The starting design was a helical minibinder of 67 residues, and modelling found no reliable way for it to sit on its target, an IrrE N-terminal-like domain-containing protein from Bifidobacterium.

Target sequence: MGVLIEDRKFDGSQCGEYDPITRTAYIDPTMSMEQRACTLQHELIHAKHFDDGLRLLSREKEECLTRKETALALINPVDYMHAEDLYGGEPYAMAQELGITVSVLQDYRHWLHDNLTISS

Starting design: MPRMSEAERALYEIAQQAEDPDIRRRYAEAFAEARSNPAVRNSEEHREVMDELRDAVIDALVREARQ

Predicted structure:
């Protein structure tokens, strides 16, 4: 794989970036431990996609796939069920219990919700 | 599976529609078993099964995205 990890402070809402030319994942060092870990997973999945030849996907489609993959990789569904029982679906408490960011949890929930429209 | 959470229902429905019906069925069965039995939920064997099924679901997502 050979992916370099470097610090970079970002403005606005951006938390990280993957540069496929230099094979470098940039992570904002001012973020919480959970945010840095989730962001790193996200950028490493970008690297995997480029290595697997997915670079022909549109930028939007590739980002959407990366977010889904990140959530599925970081959330065990059994642990999710336990957290849901403990906190009644409250997203901040669940994210804290699962050791992830609220954003990753919401990506997982959106993926679950979207798939409830699957025909029988 | 009459008493499923929203998360369990979504995963079950994906399992029914993935291109690999054996993987989908296994996921749905493992998910439901863990919901109903805390000893299974916390077992190392069950976690290994869920990890394998998670990887298969991710592979299906990637394959769908290439279409």

All structures, and every judgement of whether a swap helped, harmed or preserved binding, were computed rather than measured. Each mutant was built on the current lead and replaced it only if predicted to bind better.

## Mutant 1: L11Y

Owing to L11Y, the complex was predicted to strengthen greatly. The binder now took a defined position, with Y11 on its first helix lying against target P77, Y108 and W111 and hydrogen bonding to Y108. Aromatic rings pair well with proline and with one another, so the tyrosine probably supplied an anchor that leucine had not. This mutant became the current lead.

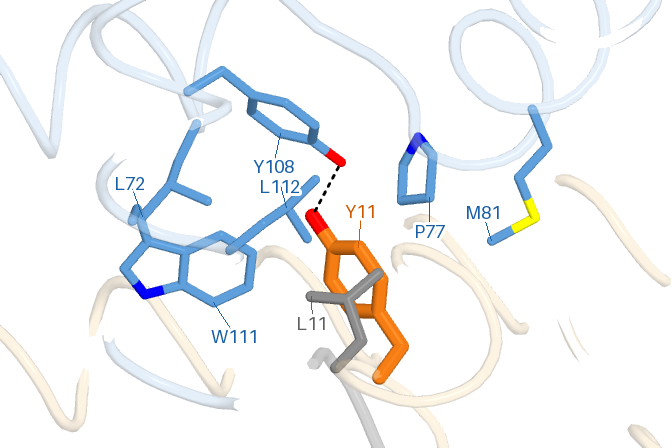
L11Y beside target P77, Y108 and W111, with the old side chain in gray, the new one in orange and target residues in blue. Only one of the repeated predictions is pictured each time, with dashes for its possible hydrogen bonds; the discussion ignores those that don't recur across predictions.

## Mutant 2: A10D and M50H

With A10D and M50H, predicted binding deteriorated sharply versus the current lead. Binder A10 had grazed target L112 and L116, while M50, on the fourth helix, had rested on target P77 and V78. The mutant could not be placed reliably. Both swaps put polar groups beside nonpolar surfaces, and either could have been responsible.

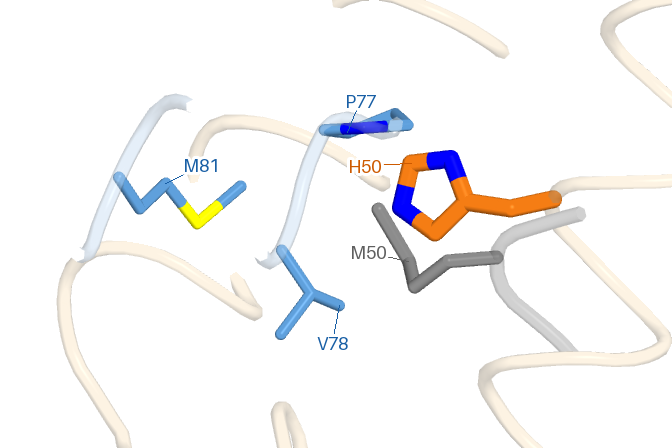
M50H beside target P77, V78 and M81.

## Mutant 3: Y11D and I58Y

Grafting Y11D and I58Y onto the current lead greatly loosened its modelled grip, and the binder again lacked a dependable position. Y11D replaced the ring facing target P77, Y108 and W111 with a small charged group. I58Y added bulk where isoleucine had met target E69, L72 and A73. Loss of the ring was a plausible cause, though the two effects could not be separated.

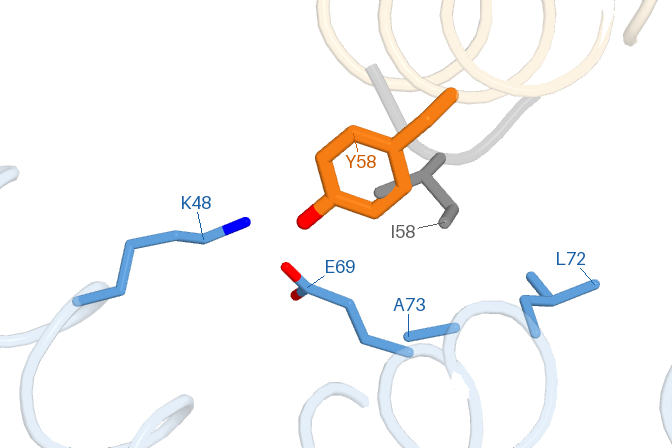
I58Y laid onto the earlier design's pose, beside target E69, L72 and A73.

## Mutant 4: E6R and R66L

Owing to E6R and R66L, the computed complex weakened. Binder position 6 stayed against target L116 but lost its hydrogen bond to H113. Binder position 66 stayed against target L54 but lost its contact with D52, including a backbone hydrogen bond. Either loss might have contributed.

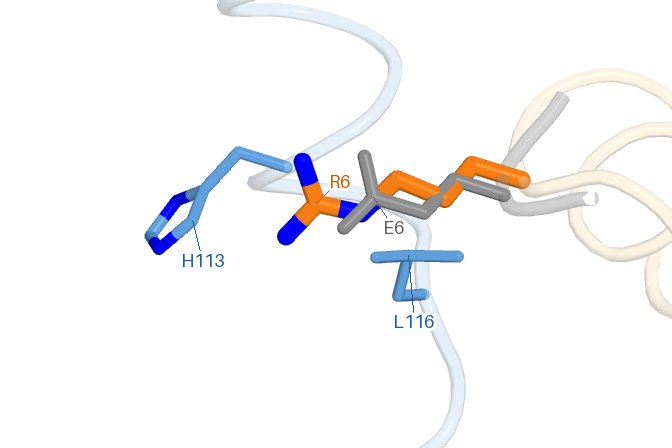
E6R beside target H113 and L116.

## Mutant 5: A7F and A10P

With A7F and A10P, predicted binding held about steady, and neither swap was kept. Binder F7 retained alanine's contacts with target Y80, M81 and L112 and added E84. Binder P10 met target W111 and N115 instead of brushing L112 and L116. Elsewhere on the helix, E6 lost its hydrogen bond to target H113, and Y11 its packing against target Y108. Proline may have disturbed the helix enough to cancel any gain.

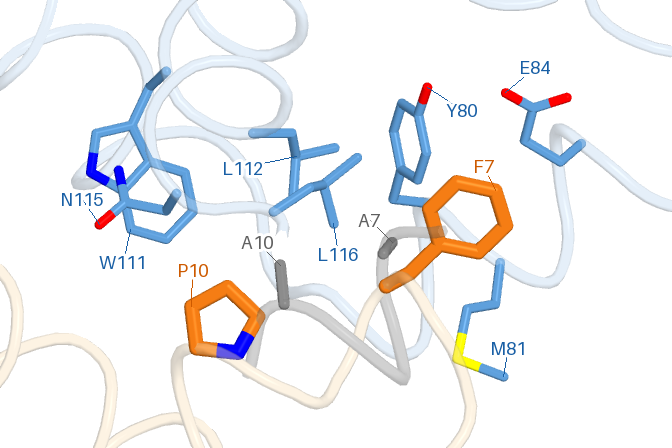
A7F and A10P among target Y80, M81, E84, W111, L112 and N115.

## Mutant 6: Y11F

Grafting Y11F onto the current lead left its expected grip essentially unchanged. Binder F11 still lay against target P77 and W111 but no longer touched or hydrogen bonded to Y108. The ring therefore seemed to matter more than the hydroxyl. The current lead retained Y11.

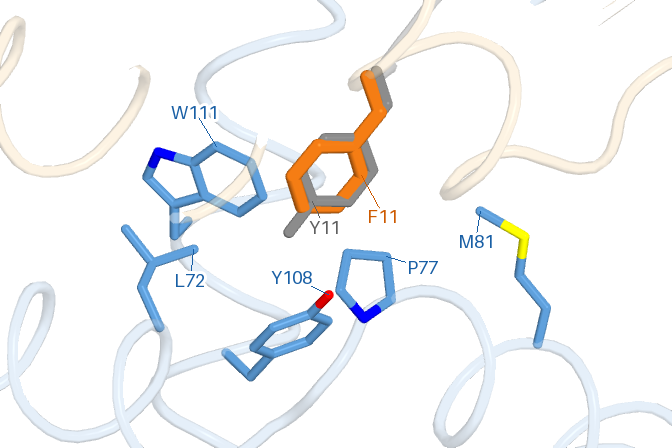
Y11F beside target P77, Y108 and W111.

## Mutant 7: A7V and Y11F

Owing to A7V and Y11F, the modelled complex strengthened. Binder V7 kept alanine's contacts with target Y80, M81 and L112 and also reached P77 and Y108, while binder F11 behaved as in the preceding mutant. Since Y11F alone had been neutral, the gain pointed to valine, whose branched side chain probably filled this hydrophobic hollow more fully. Both swaps were carried forward.

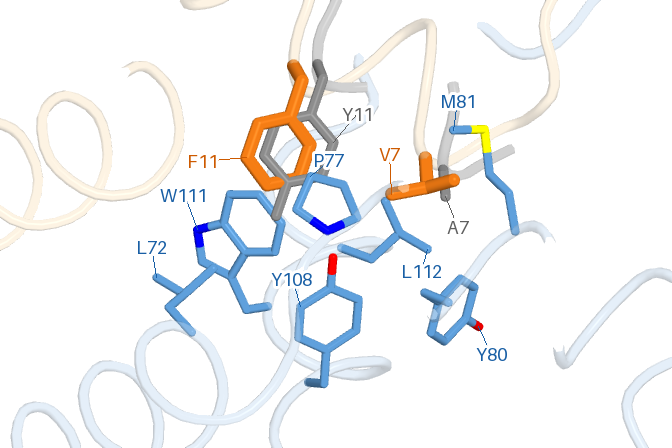
A7V and Y11F among target P77, Y80, M81, Y108, W111 and L112.

## Mutant 8: R9Q and R54N

With R9Q and R54N, predicted binding fell far below that of the current lead, and no trustworthy placement emerged. Binder R9 had made no lasting contact, whereas binder R54 had lain along target L72 and hydrogen bonded to the backbone of A73. Asparagine may have been too short to do the same, although a cost from R9Q could not be excluded.

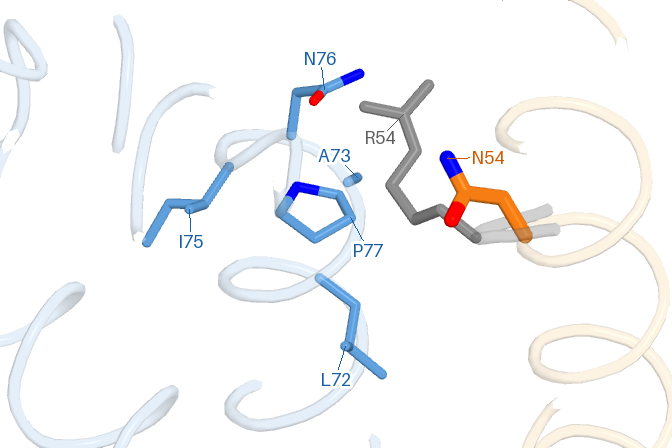
R54N laid onto the earlier design's pose, beside target L72 and A73.

## Mutant 9: R9L and M50A

Introducing R9L and M50A greatly loosened the current lead's predicted grip. Binder L9 gained a contact with target L116, but A50 touched only target P77, where methionine had also covered V78. Uncovering this nonpolar patch was a likely explanation, though neither swap was tested alone.

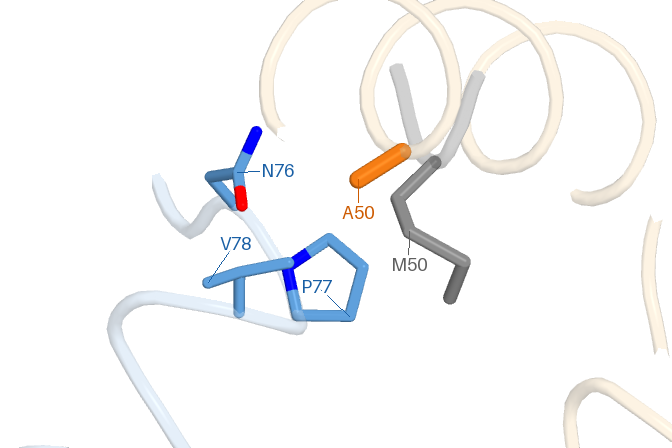
M50A beside target N76, P77 and V78.

## Mutant 10: E8F and L61Q

Owing to E8F and L61Q, the complex was predicted to weaken severely. Binder position 8 touched target M81 both before and after. Binder L61 had sat against target L65 and K68, whereas Q61 only skimmed these residues, L72 and W111. A polar amide probably suited this largely nonpolar surface poorly, but E8F may have shared the blame.

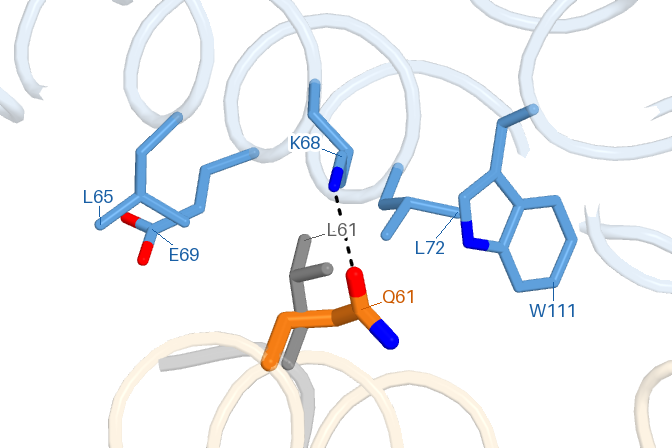
L61Q beside target L65, K68, L72 and W111.

## Mutant 11: I14M and R47E

With I14M and R47E, computed binding deteriorated steeply. Binder R47 had formed a salt bridge with target D79, and glutamate turned that pairing into two neighbouring negative charges. Binder position 14 also moved from target W111 to N115. Charge repulsion was the most direct explanation, possibly compounded by that shift.

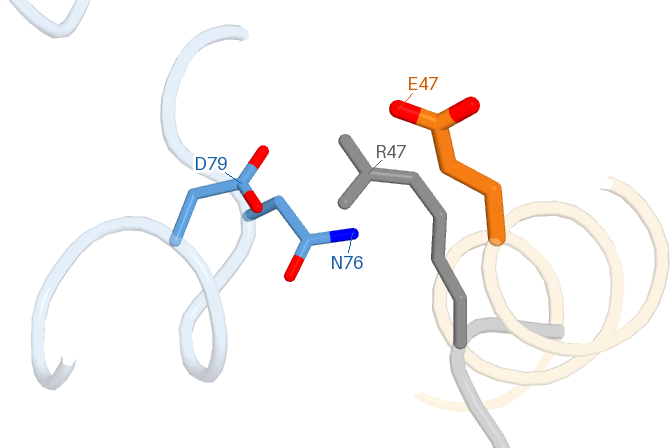
R47E beside target N76 and D79.

## Mutant 12: S36A

Grafting S36A onto the current lead left its modelled grip much as it was. This position on the binder's second helix made no persistent target contact as either serine or alanine, which was consistent with the result. The swap was not retained.

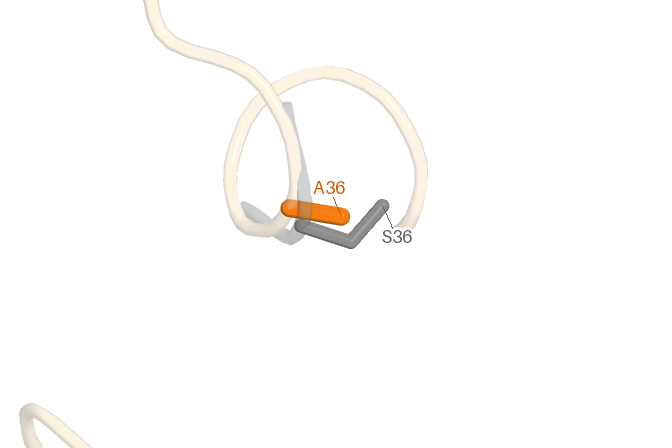
S36A, with no target residue close enough to be drawn.

## Mutant 13: E13R

After E13R, the complex was predicted to be about as stable as before. Binder E13 had only brushed target T117, while R13 touched target I118 and hydrogen bonded to the backbone of N115. These contacts lay near the end of the target chain, where flexibility and competing water may have limited their value. The swap was set aside.

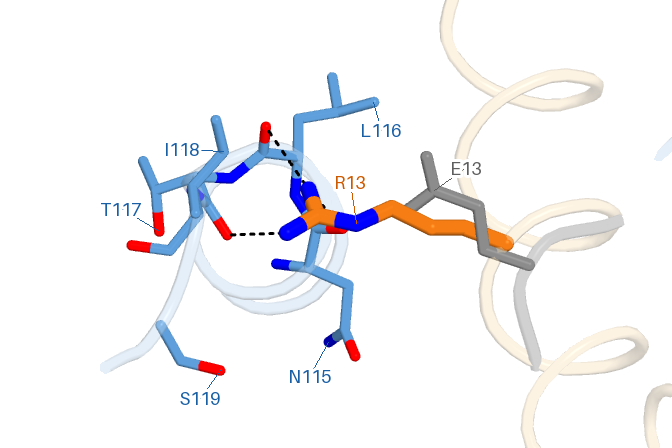
E13R beside target N115, T117 and I118.

## Mutant 14: M50Y and R66L

With M50Y and R66L, predicted binding improved over the current lead, and both swaps were carried forward. Binder Y50 covered target P77 and V78, as methionine had, perhaps fitting the proline better with its flat ring. Binder L66 again kept target L54 and gave up the hydrogen bond to D52. Elsewhere, binder S5 gained target M81, while binder R54 and I58 parted from target A73. R66L had also appeared in the weaker mutant 4, which suggested, without proving it, that M50Y helped here and E6R hurt there.

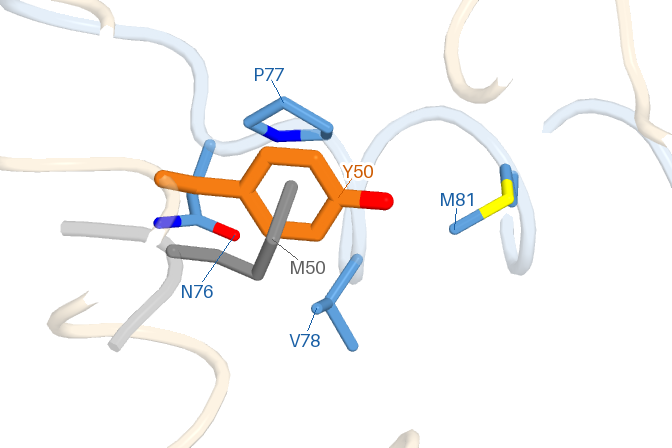
M50Y beside target P77 and V78.

## Mutant 15: I58K and L66Y

Adding I58K and L66Y to the current lead loosened its expected grip. Binder I58 had pressed against target E69 and L72, whereas K58 merely grazed E69 and A73 and formed no salt bridge. Binder Y66 kept target L54 and added L57, but binder D51 lost its hydrogen bond to target N76. Poorer packing at position 58 may have outweighed the tyrosine's wider reach.

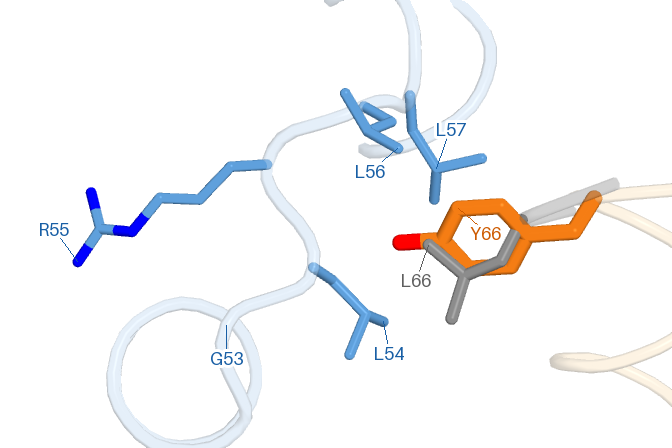
L66Y beside target L54 and L57.

## Mutant 16: R54K and L61F

Owing to R54K and L61F, the modelled complex weakened. Binder K54 stayed on target L72, and F61 extended from target K68 to L65, L72 and W111. At the same time, binder I14 lost target W111 and binder I58 lost target L72. The larger ring may have displaced its neighbours, although lysine could also have been a poor substitute for arginine.

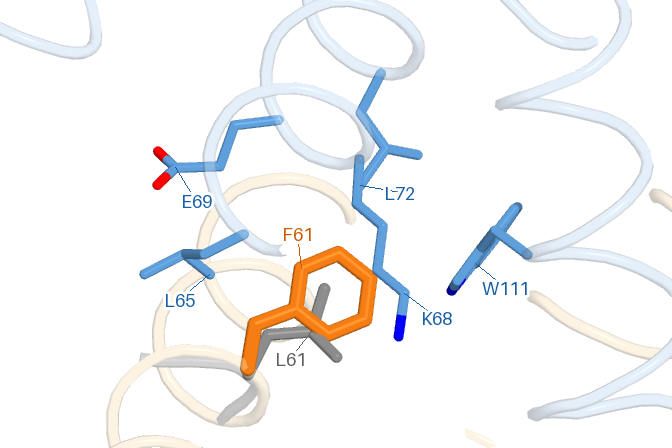
L61F beside target L65, K68, L72 and W111.

## Mutant 17: F11L and L61S

With F11L and L61S, predicted binding dropped far below that of the current lead. Binder L11 still touched target P77 and W111, and S61 kept target K68 and added a hydrogen bond to it, so the local contacts did not explain the decline. Elsewhere, binder V7 lost target Y108 and binder D51 lost its hydrogen bond to target N76. The smaller side chains may have seated the helices less well, in keeping with the poor showing of L11 in the starting design.

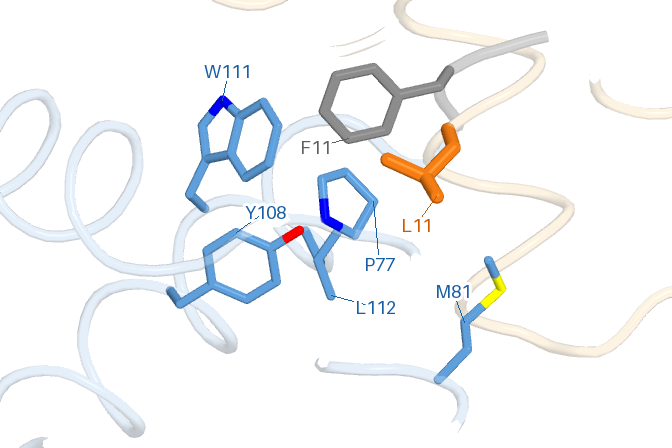
F11L beside target P77, Y108 and W111.

## The final design and the target's preferences

The best design was mutant 14, which differed from the start by A7V, L11F, M50Y and R66L. It was predicted to bind far better than the starting design, through a confidently modelled interface.

Final design: MPRMSEVERAFYEIAQQAEDPDIRRRYAEAFAEARSNPAVRNSEEHREVYDELRDAVIDALVREALQ

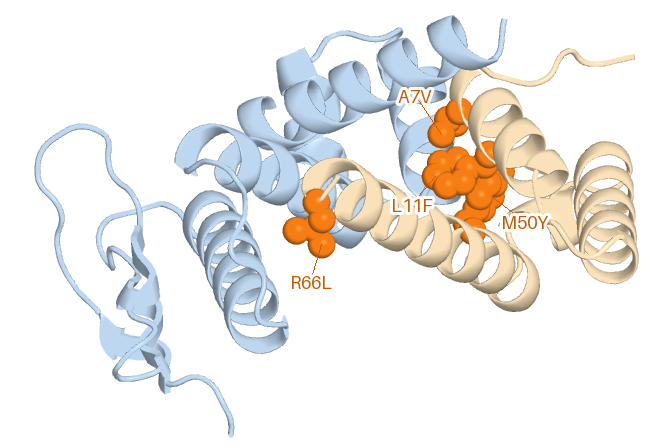
The final complex, with the target in pale blue, the binder in pale orange and the side chains that differ from the start as orange spheres.

The predictions favored a binder whose first and fourth helices converged on the hydrophobic surface around target P77. On the first helix, they favored an aromatic ring at position 11, either phenylalanine or tyrosine, against target P77 and W111. Valine at binder position 7 suited the hollow lined by target P77, Y80, M81, Y108 and L112, while binder I14 added contact with target W111.

Preferences on the fourth helix rested on paired swaps and were less certain. The models favored a large side chain at binder position 50, tyrosine in the best design, over target P77 and V78, and a positive charge at position 47 opposite target D79. They also favored keeping binder R54 along target L72, and the aliphatic I58 and L61 against the target helix bearing K68, E69 and L72.

The predictions argued against losing the ring at binder position 11, placing a negative charge at 47, shortening 50 or 54, or putting polar side chains at 58 and 61. Additional contacts, whether at the rim or from bulkier rings, were no guarantee of better predicted binding.